Target, a NIPSNAP protein from Gracilibacillus orientalis: MIYRRKMYNVDPSILDDFNEHFNKTLLPTQLKYGSRLVGRWMTKKDNGIMEIFAIWEYDNYENYEIIENKVKSDEEHVKRVQNWHKKNGWKRKTQRNIL

Starting binder, an antibody Fv: VH: EVKLHQSGAELVNPGASVKISCKAPGYTFKNKLMEWVKQRPGHGLEWIGEIHINYGVTNYNEKFKDKATFTADTSSNTAYMQLSSLTSDDSAVYYCAKSTFGYWGQGTTVTVSS VL: DIELTQSPSSMYASLGERVTITCKASQDLEMFLNWFQQKPGKSPKTLIYHASALNDGVPSRFSGSGSGQDYSLIISSLEFEDMGIYYCLQGEDDLDTFGGGTKLELK

This is the structural model for those sequences.
């Protein structure tokens, strides 16, 4: 088992839009190709910015790479992500870790 | 058609400070993040840092943390950048930008006299 | 920090020529790579966002491609108005990084 942590620093003004994007676009596509969500958490930082992090589970690193390649090749998914970034901003604020 | 308006050109003495403004029209932007960029003549673009206008939270490029100071006025949707202890290396065009560089200001030329 | 290597630093091309400008990152950008055009005396303009999406009002002769660490901006048939300096920008981490720029001039 390997775990991938994704962390986001999210402006509160787009928090609802980001959570909707996760629930309607990001999560369904990840589940479709075999990623497993361990959990997703939110905390308010002292400066008022929202920190969101998710932990994903995979059988092994090869399985993670196969799934990631399938996600990147899903043209409808990529278009949905691009449209969301166009509407809400193009900048991503992510830290990625393999645990 | 969304444009950011920056304050006018500045001619300043070495060692002085200058404050540049950048105003976004209305509240059509949900994302309140404002970026600042430097461009010296004959050089490329350099990211200085960013400010969240509503929260005053700043993130600076380490190169500029002792040079630039960001502030904002939420009521006027205006961001400010103060440059301190000016030298000839600070002579440049300075841009503000929003929505991850989708919208740019017209630039503010700062000239530090010798 | 993420490093961006943009190539070439300058080039000459003829009208109608296909032009390719590359941007190589020190780590996977997960498609968070933008392309900008800057004409003399003007603010930069966004051409491409999220590696391959064309910004509004940008001519269809511009396209972006790539993934992971390797990205390209392509002008399918060069026009006179395309002269200027092109920059890539990564937005994968908390620190933005511009490429060094590519000056495109008429032959």
């Amino acid at each position: 088992m390997i775990y991938r942590r994704k962390m986001y620093n999210v402006d509160p003004s787009i928090l609802d839009d980001f959570n909707e994007h996760f629930n309607k676009t990001l999560l369904p596509t990840q589940l479709k190709y075999g990623s497993r969500l361990v959990g997703r958490w939110m905390t308010k930082k002292d400066n008022g910015i929202m920190e969101i992090f998710a932990i994903w589970e995979y059988d092994n690193y090869e399985n993670y790479e196969i799934i990631e390649n399938k996600v990147k090749s899903d043209e409808e998914h990529v278009k949905r992500v691009q449209n969301w970034h166009k509407k809400n901003g193009w900048k991503r604020k992510t830290q990625r870790n393999i645990l | 058609e969304v444009k950011l308006h920056q304050s006018g050109a500045e001619l300043v003495n070495p060692g002085a400070s200058v404050k540049i403004s950048c105003k976004a029209p209305g509240y059509t932007f949900k994302n309140k993040l404002m970026e600042w960029v430097k461009q010296r003549p004959g050089h490329g673009l350099e990211w200085i840092g960013e400010i969240h206008i509503n929260y005053g939270v700043t993130n600076y490029n380490e190169k500029f943390k002792d040079k630039a100071t960001f502030t904002a006025d939420t009521s006027s949707n205006t961001a400010y950048m103060q440059l301190s202890s000016l030298t000839s290396d600070d002579s440049a065009v300075y841009y503000c930008a929003k929505s991850t560089f989708g919208y740019w200001g017209q630039g503010t030329t700062v000239t530090v006299s010798s | 920090d993420i490093e961006l290597t943009q190539s070439p630093s300058s080039m000459y091309a003829s009208l109608g020529e296909r032009v390719t400008i590359t941007c190589k990152a020190s780590q996977d950008l997960e498609m968070f790579l933008n392309w900008f055009q800057q004409k003399p005396g003007k603010s930069p303009k966004t051409l491409i966002y999220h590696a391959s999406a064309l910004n509004d009002g940008v001519p269809s002769r511009f396209s972006g491609s790539g993934s992971g660490q390797d990205y390209s901006l392509i002008i399918s048939s060069l026009e006179f108005e395309d002269m200027g300096i092109y920059y890539c920008l990564q937005g994968e981490d908390d620190l933005d990084t511009f490429g060094g720029g590519t000056k495109l001039e008429l032959k």

The site was rich in positive charge, with target K91, R92, K93 and R96 in a loop, R4 on a strand, and K72 and K86 in helices. Target P12, I49 and W90 offered nonpolar surface. Binder residues are labelled heavy-chain or light-chain, and unlabelled residues are the target's; numbering is sequential along each chain. All structures and binding effects were computed, not measured. Each variant was made from the template, the best design up to that point.

## Variant 1

Heavy-chain N31->G came with light-chain F32->I and Y49->T. The asparagine had only brushed the target, the phenylalanine had rested against H85 and R92, and the tyrosine against Q82, K86 and W90. For predicted binding, these edits were inconsequential, and the template stayed. Glycine and threonine made no lasting contact, but isoleucine reached W90, perhaps compensating.

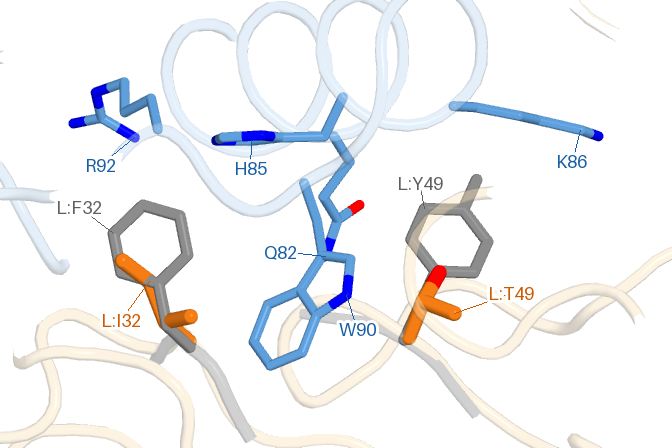
Light-chain F32->I and Y49->T, old side chains in gray and new in orange, with target Q82, H85, K86, W90 and R92 in blue. The close-ups each come from a single predicted structure, whose polar contacts are dashed; the discussion ignores those that don't recur across predictions.

## Variant 2

Heavy-chain G102->E replaced a residue that grazed W90, and light-chain D94->E one that grazed N9, K93 and Q95. Predicted affinity stood about level with the template's, so neither edit was kept. Light-chain E94 gained a backbone hydrogen bond to K93 while heavy-chain T100 lost its bond to the W90 backbone, possibly an even trade.

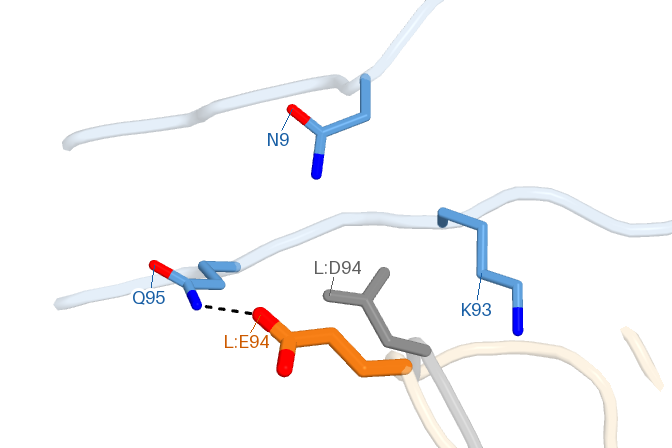
Light-chain D94->E with target N9, K93 and Q95.

## Variant 3

The light-chain edits were D28->E, F32->W and D96->W. The old residues had contacted, respectively, K72 and R96, H85 and R92, and K91. The modelled interface became weaker, and the template was retained. Light-chain W32 kept the earlier packing, but light-chain E28 lost the backbone hydrogen bond to R96, and light-chain W96 merely lay against K91 where there had been a salt bridge. Those polar losses may explain the decline.

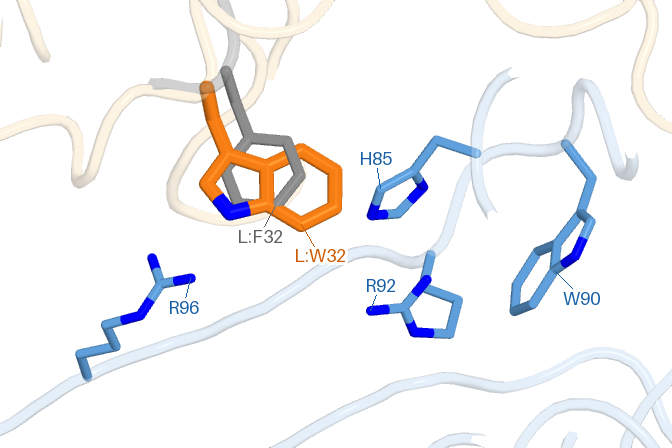
Light-chain F32->W with target H85, W90, R92 and R96.

## Variant 4

Light-chain Y49->W enlarged the ring lying against Q82, K86 and W90, and light-chain S52->D replaced a hydrogen-bond partner of Q82. Given these edits, expected binding was greatly diminished, and both were dropped. No reliable pose emerged, so crowding or an ill-placed charge near Q82 remained only a guess.

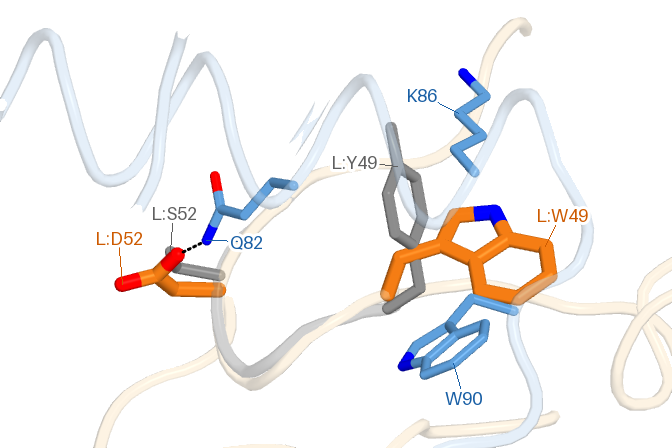
Light-chain Y49->W and S52->D with target Q82, K86 and W90.

## Variant 5

Heavy-chain N31->L, at a marginal contact, joined light-chain E30->D, S52->Q and D96->Q. Light-chain E30 had formed salt bridges with R4 and R96, the serine had bonded to Q82, and light-chain D96 had paired with K91. The predicted result was a large loss of binding, and the template stayed. The binder could not be placed with confidence; shortening one acid and neutralizing another may have disrupted charge pairing.

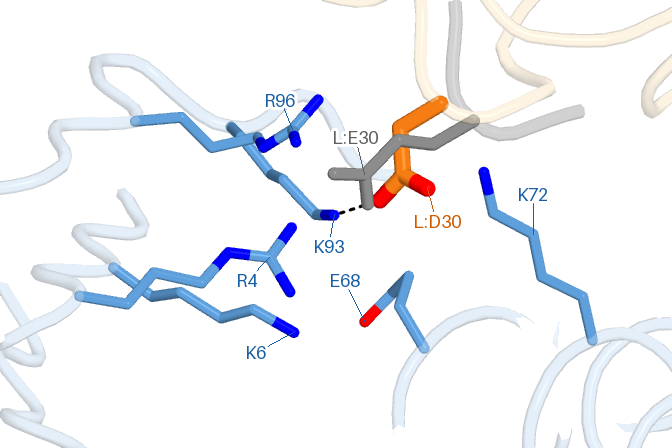
Light-chain E30->D with target R4, K6, E68, K72, K93 and R96.

## Variant 6

Heavy-chain K30->N, S99->D and G102->D accompanied light-chain D96->E. The lysine had engaged S13 and D17, the serine and glycine had skimmed W90, and light-chain D96 had paired with K91. The edits left the computed stability of the complex about unchanged and were not adopted. Heavy-chain N30 lost touch with the target, heavy-chain T100 lost its hydrogen bond, and light-chain E96 switched to R92. Added negative charge near a basic site may have offset the losses.

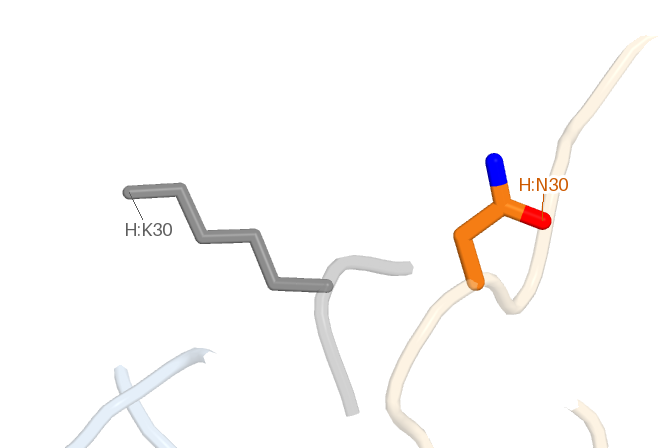
Heavy-chain K30->N, with the old binder laid onto the new pose and no target residue near enough to draw.

## Variant 7

Heavy-chain V57->I enlarged a side chain touching N47 and I49, and heavy-chain G102->E replaced a faint contact with W90. For modelled binding, the pair made little difference and was set aside. Isoleucine covered the same residues as valine, and the glutamate hardly reached K86, so apparently little was added.

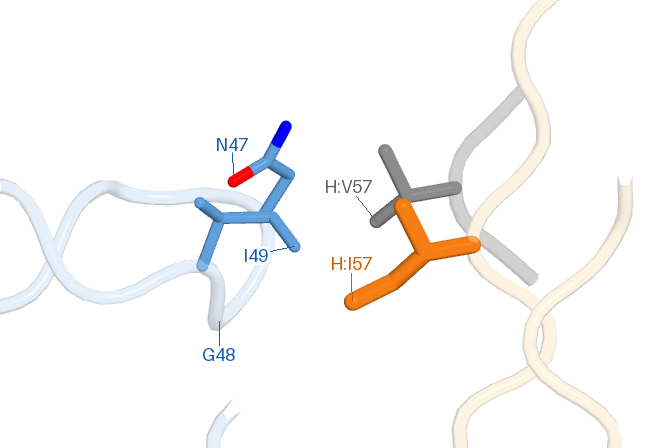
Heavy-chain V57->I with target N47, G48 and I49.

## Variant 8

Heavy-chain E50->W came with light-chain D28->Q, A53->Y and E92->Q. The alanine had sat against Q82, while the acids had paired, in order, with K91 and K93, with K72, and with R92 and R96. Predicted affinity fell far below that of the template, which was retained. There was no dependable pose to inspect. Stripping acids from a basic site was a plausible cause, although the bulky new rings could also have contributed.

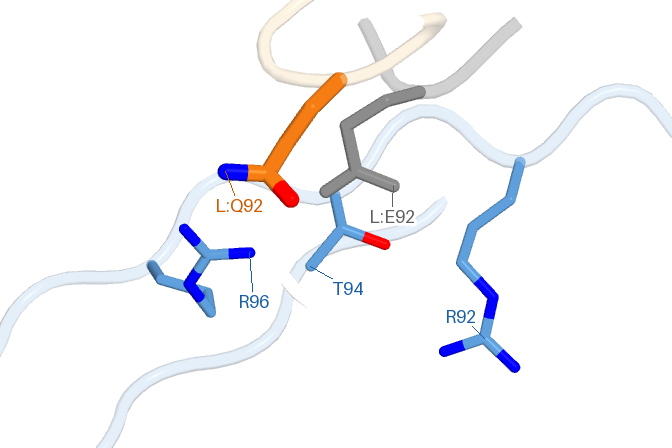
Light-chain E92->Q with target R92, T94 and R96.

## Variant 9

Heavy-chain L33->W and G102->E replaced residues with only glancing contacts. Light-chain F32->E removed the ring against H85 and R92, and light-chain E92->Y the acid paired with R92 and R96. Under these edits the predicted interface became stronger, and this variant became the template.

Light-chain Y92 lay along R96 and hydrogen-bonded to it, while the other new residues touched the target weakly at most. Light-chain E30 also no longer sat near the like-charged E68. Either change may have helped, but no single edit could be credited.

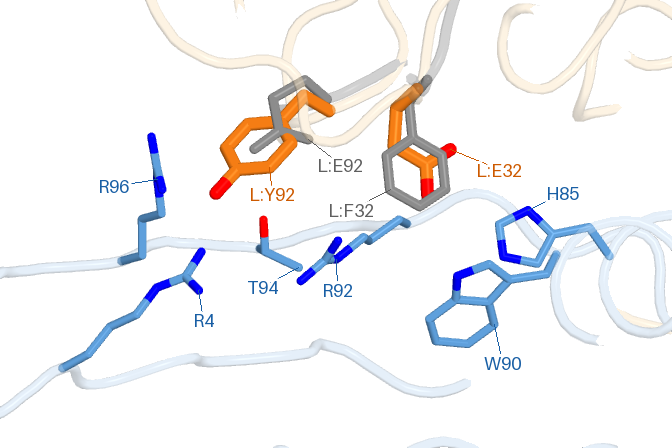
Light-chain E92->Y and F32->E with target R4, H85, W90, R92, T94 and R96.

## Variant 10

Light-chain Y49->S removed a ring resting on K86, and light-chain Y92->M one that packed against and hydrogen-bonded to R96. Expected binding was diminished, so variant 9 remained the template. Serine made no stable contact, and methionine kept the packing without the hydrogen bond. Either tyrosine's loss could have been responsible.

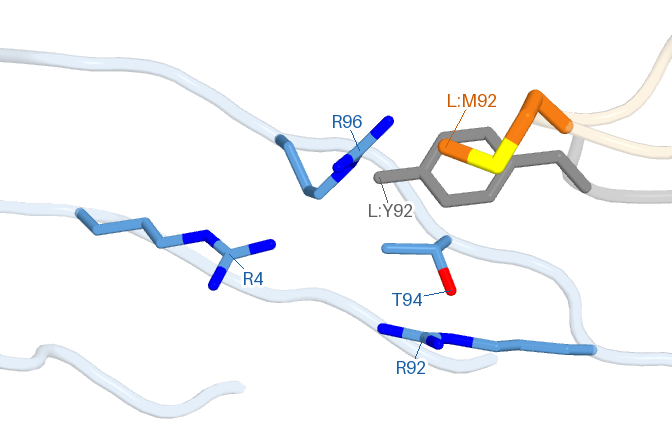
Light-chain Y92->M with target R4, R92, T94 and R96.

## Variant 11

Heavy-chain V57->L joined light-chain D28->G, H50->S and Y92->Q. The valine had touched N47, the aspartate K72, the histidine V81, Q82 and H85, and the tyrosine R96. Taking on these edits brought a predicted loss of binding, and none was kept. Leucine added contact with I49, but glycine gave up the salt bridge, serine held only Q82, and glutamine scarcely met R96. The smaller light-chain residues probably sacrificed too much contact.

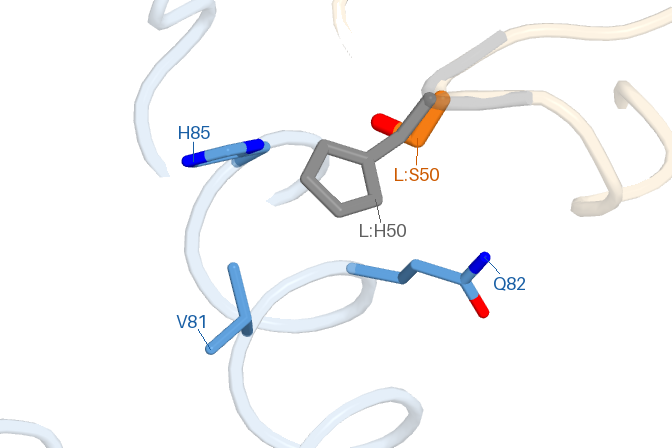
Light-chain H50->S with target V81, Q82 and H85.

## Variant 12

Heavy-chain K30->Y and E50->L came with light-chain E30->T and A53->I. The lysine had paired with D17, heavy-chain E50 with K91 and K93, and light-chain E30 with R4, K6 and R96; the alanine had touched Q82. The edits severely destabilized the modelled complex and were discarded. No trustworthy pose was found, but removing salt-bridge partners from both chains was a likely reason.

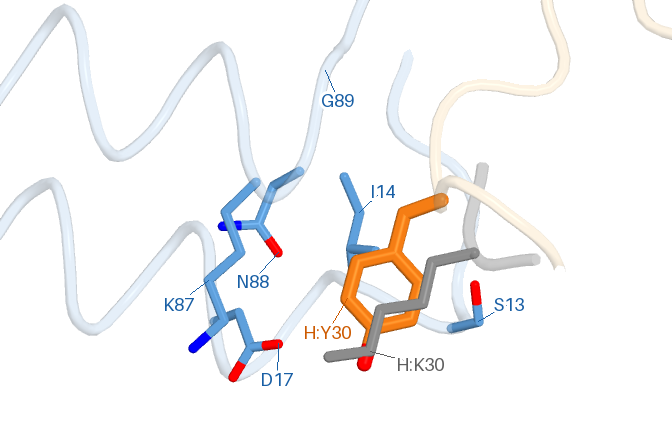
Heavy-chain K30->Y with target S13, I14, D17 and N88.

## Variant 13

Heavy-chain T100->N altered a residue lying against G89 and W90. With it came light-chain L29->V, at a position without steady contact, and light-chain D94->E, at one brushing N9 and K93. For predicted binding, the set was beneficial, and it was carried into the template.

The asparagine hydrogen-bonded to the W90 backbone and packed against K91, while neither light-chain replacement held a contact. Restoring the hydrogen bond lost in variant 9 may have driven the gain, although that edit was never tested alone.

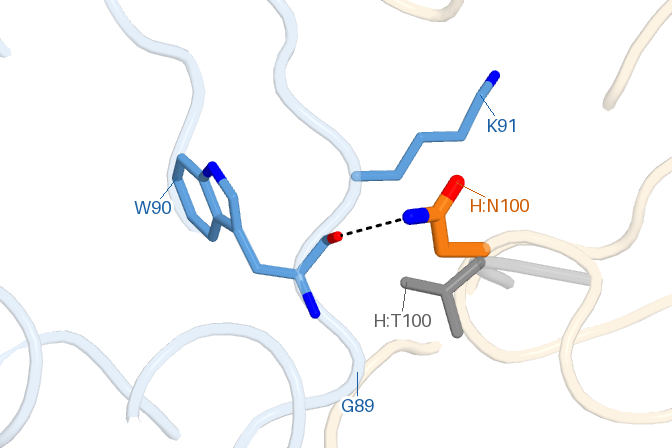
Heavy-chain T100->N with target G89, W90 and K91.

## Variant 14

The light-chain edits were E30->D, N55->D and D56->Y. The glutamate had reached R4, K6, R92 and R96, and the others had made polar contacts with K86. Computed affinity stood below the template's, so variant 13 stayed. Light-chain D55 took over the K86 salt bridge, but light-chain D30 paired only with R92 and remained near E68. Aspartate was probably too short to span this basic cluster, a reading consistent with variant 5.

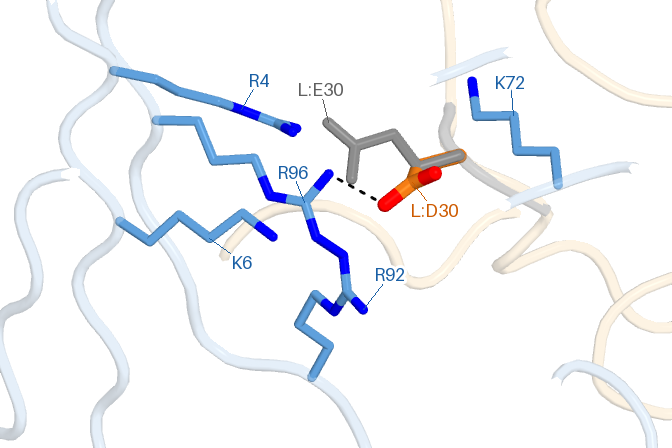
Light-chain E30->D with target R4, K6, K72, R92 and R96.

## Variant 15

Heavy-chain Y55->L replaced a ring against P12, G48 and I49. Light-chain Y92->E restored the starting acid where tyrosine had contacted T94 and R96. The modelled interface became stronger, and both edits entered the template.

Leucine kept the same packing partners, glutamate formed a salt bridge with R92, and heavy-chain K32 and H52 gained packing against S13 and D11, respectively. A compact nonpolar side chain may have let the heavy chain settle better, or the recovered charge pair may have mattered more.

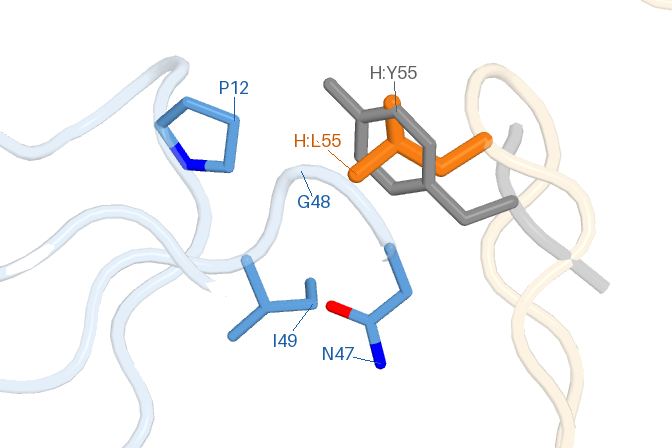
Heavy-chain Y55->L with target P12, N47, G48 and I49.

## Variant 16

The heavy-chain edits S99->P, F101->G and E102->W all lay in CDR-H3. The serine had grazed G89 and the phenylalanine K91, while the glutamate by now formed a salt bridge with K86. Expected binding was reduced, and the template stayed. Proline met K91 and tryptophan lay on K86, but the salt bridge vanished, as did packing by heavy-chain N100 on W90 and heavy-chain K32 on D11 and S13. Proline and glycine may also have reshaped the loop.

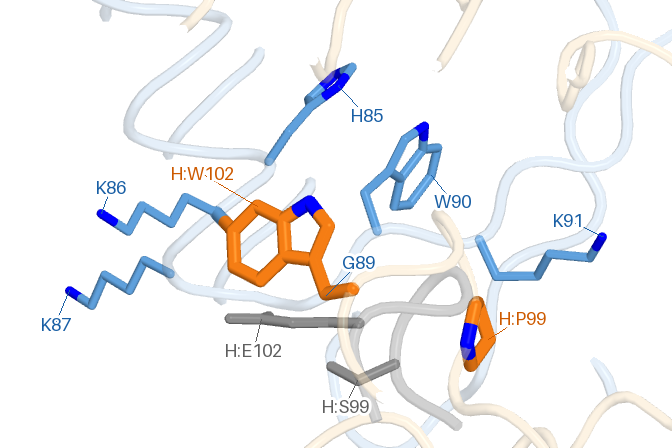
Heavy-chain E102->W and S99->P with target K86, G89, W90 and K91.

## Variant 17

Heavy-chain S99->H came with light-chain E94->D and D96->E. The old residues had, respectively, brushed G89, hydrogen-bonded to N9 and paired with K91. The predicted result was essentially no change in binding, and the edits were not kept. Histidine bonded to the backbone of K86 and G89, light-chain D94 traded N9 for K93, and light-chain E96 kept the salt bridge. The contacts did not clearly explain why the new bonds brought no gain.

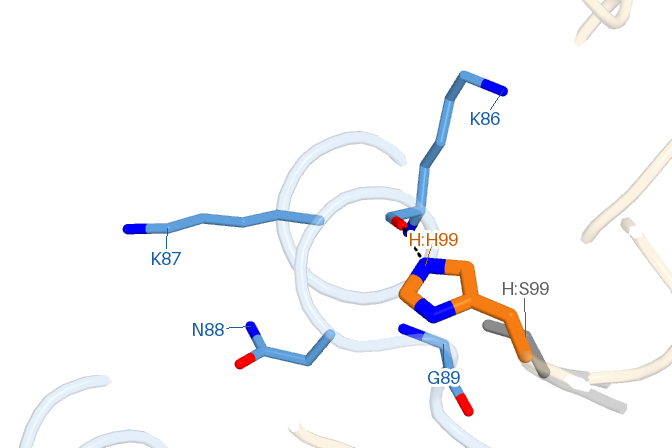
Heavy-chain S99->H with target K86, K87, N88 and G89.

## What the predictions favored

The best design was variant 15, whose predicted binding was far better than the starting binder's: VH: EVKLHQSGAELVNPGASVKISCKAPGYTFKNKWMEWVKQRPGHGLEWIGEIHINLGVTNYNEKFKDKATFTADTSSNTAYMQLSSLTSDDSAVYYCAKSNFEYWGQGTTVTVSS VL: DIELTQSPSSMYASLGERVTITCKASQDVEMELNWFQQKPGKSPKTLIYHASALNDGVPSRFSGSGSGQDYSLIISSLEFEDMGIYYCLQGEDELDTFGGGTKLELK

It carried heavy-chain L33->W, Y55->L, T100->N and G102->E with light-chain L29->V, F32->E and D94->E, and its interface was modelled with confidence.

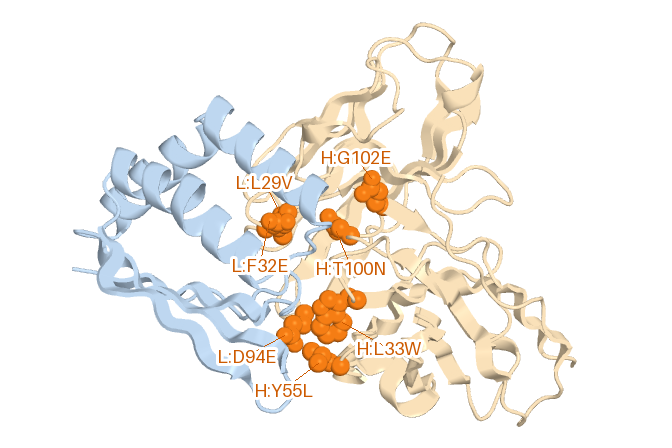
The final complex, with the target in pale blue, the binder in pale orange and side chains that differ from the start as orange spheres.

Because edits always came in groups, preferences at single positions remained inferences. Above all, the predictions favored acids facing the target's basic residues: heavy-chain E35 and E50 and light-chain D96 around K91, light-chain D28 at K72, light-chain E30 at R4, and light-chain D56 with heavy-chain E102 at K86. Light-chain position 30 seemed to need glutamate's reach, whereas light-chain position 96 accepted either acid. Light-chain position 92 did well with glutamate facing R92 or tyrosine against R96.

Around these charges, they favored aliphatic side chains at heavy-chain positions 55 and 57 near I49, a hydrogen-bond partner for the W90 backbone at heavy-chain position 100, and the rings of light-chain Y49 and H50, beside small residues at light-chain positions 52 and 53, along the Q82 helix. They disfavored combinations that swapped paired acids for neutral residues, added bulk beside Q82, or put proline and glycine into CDR-H3.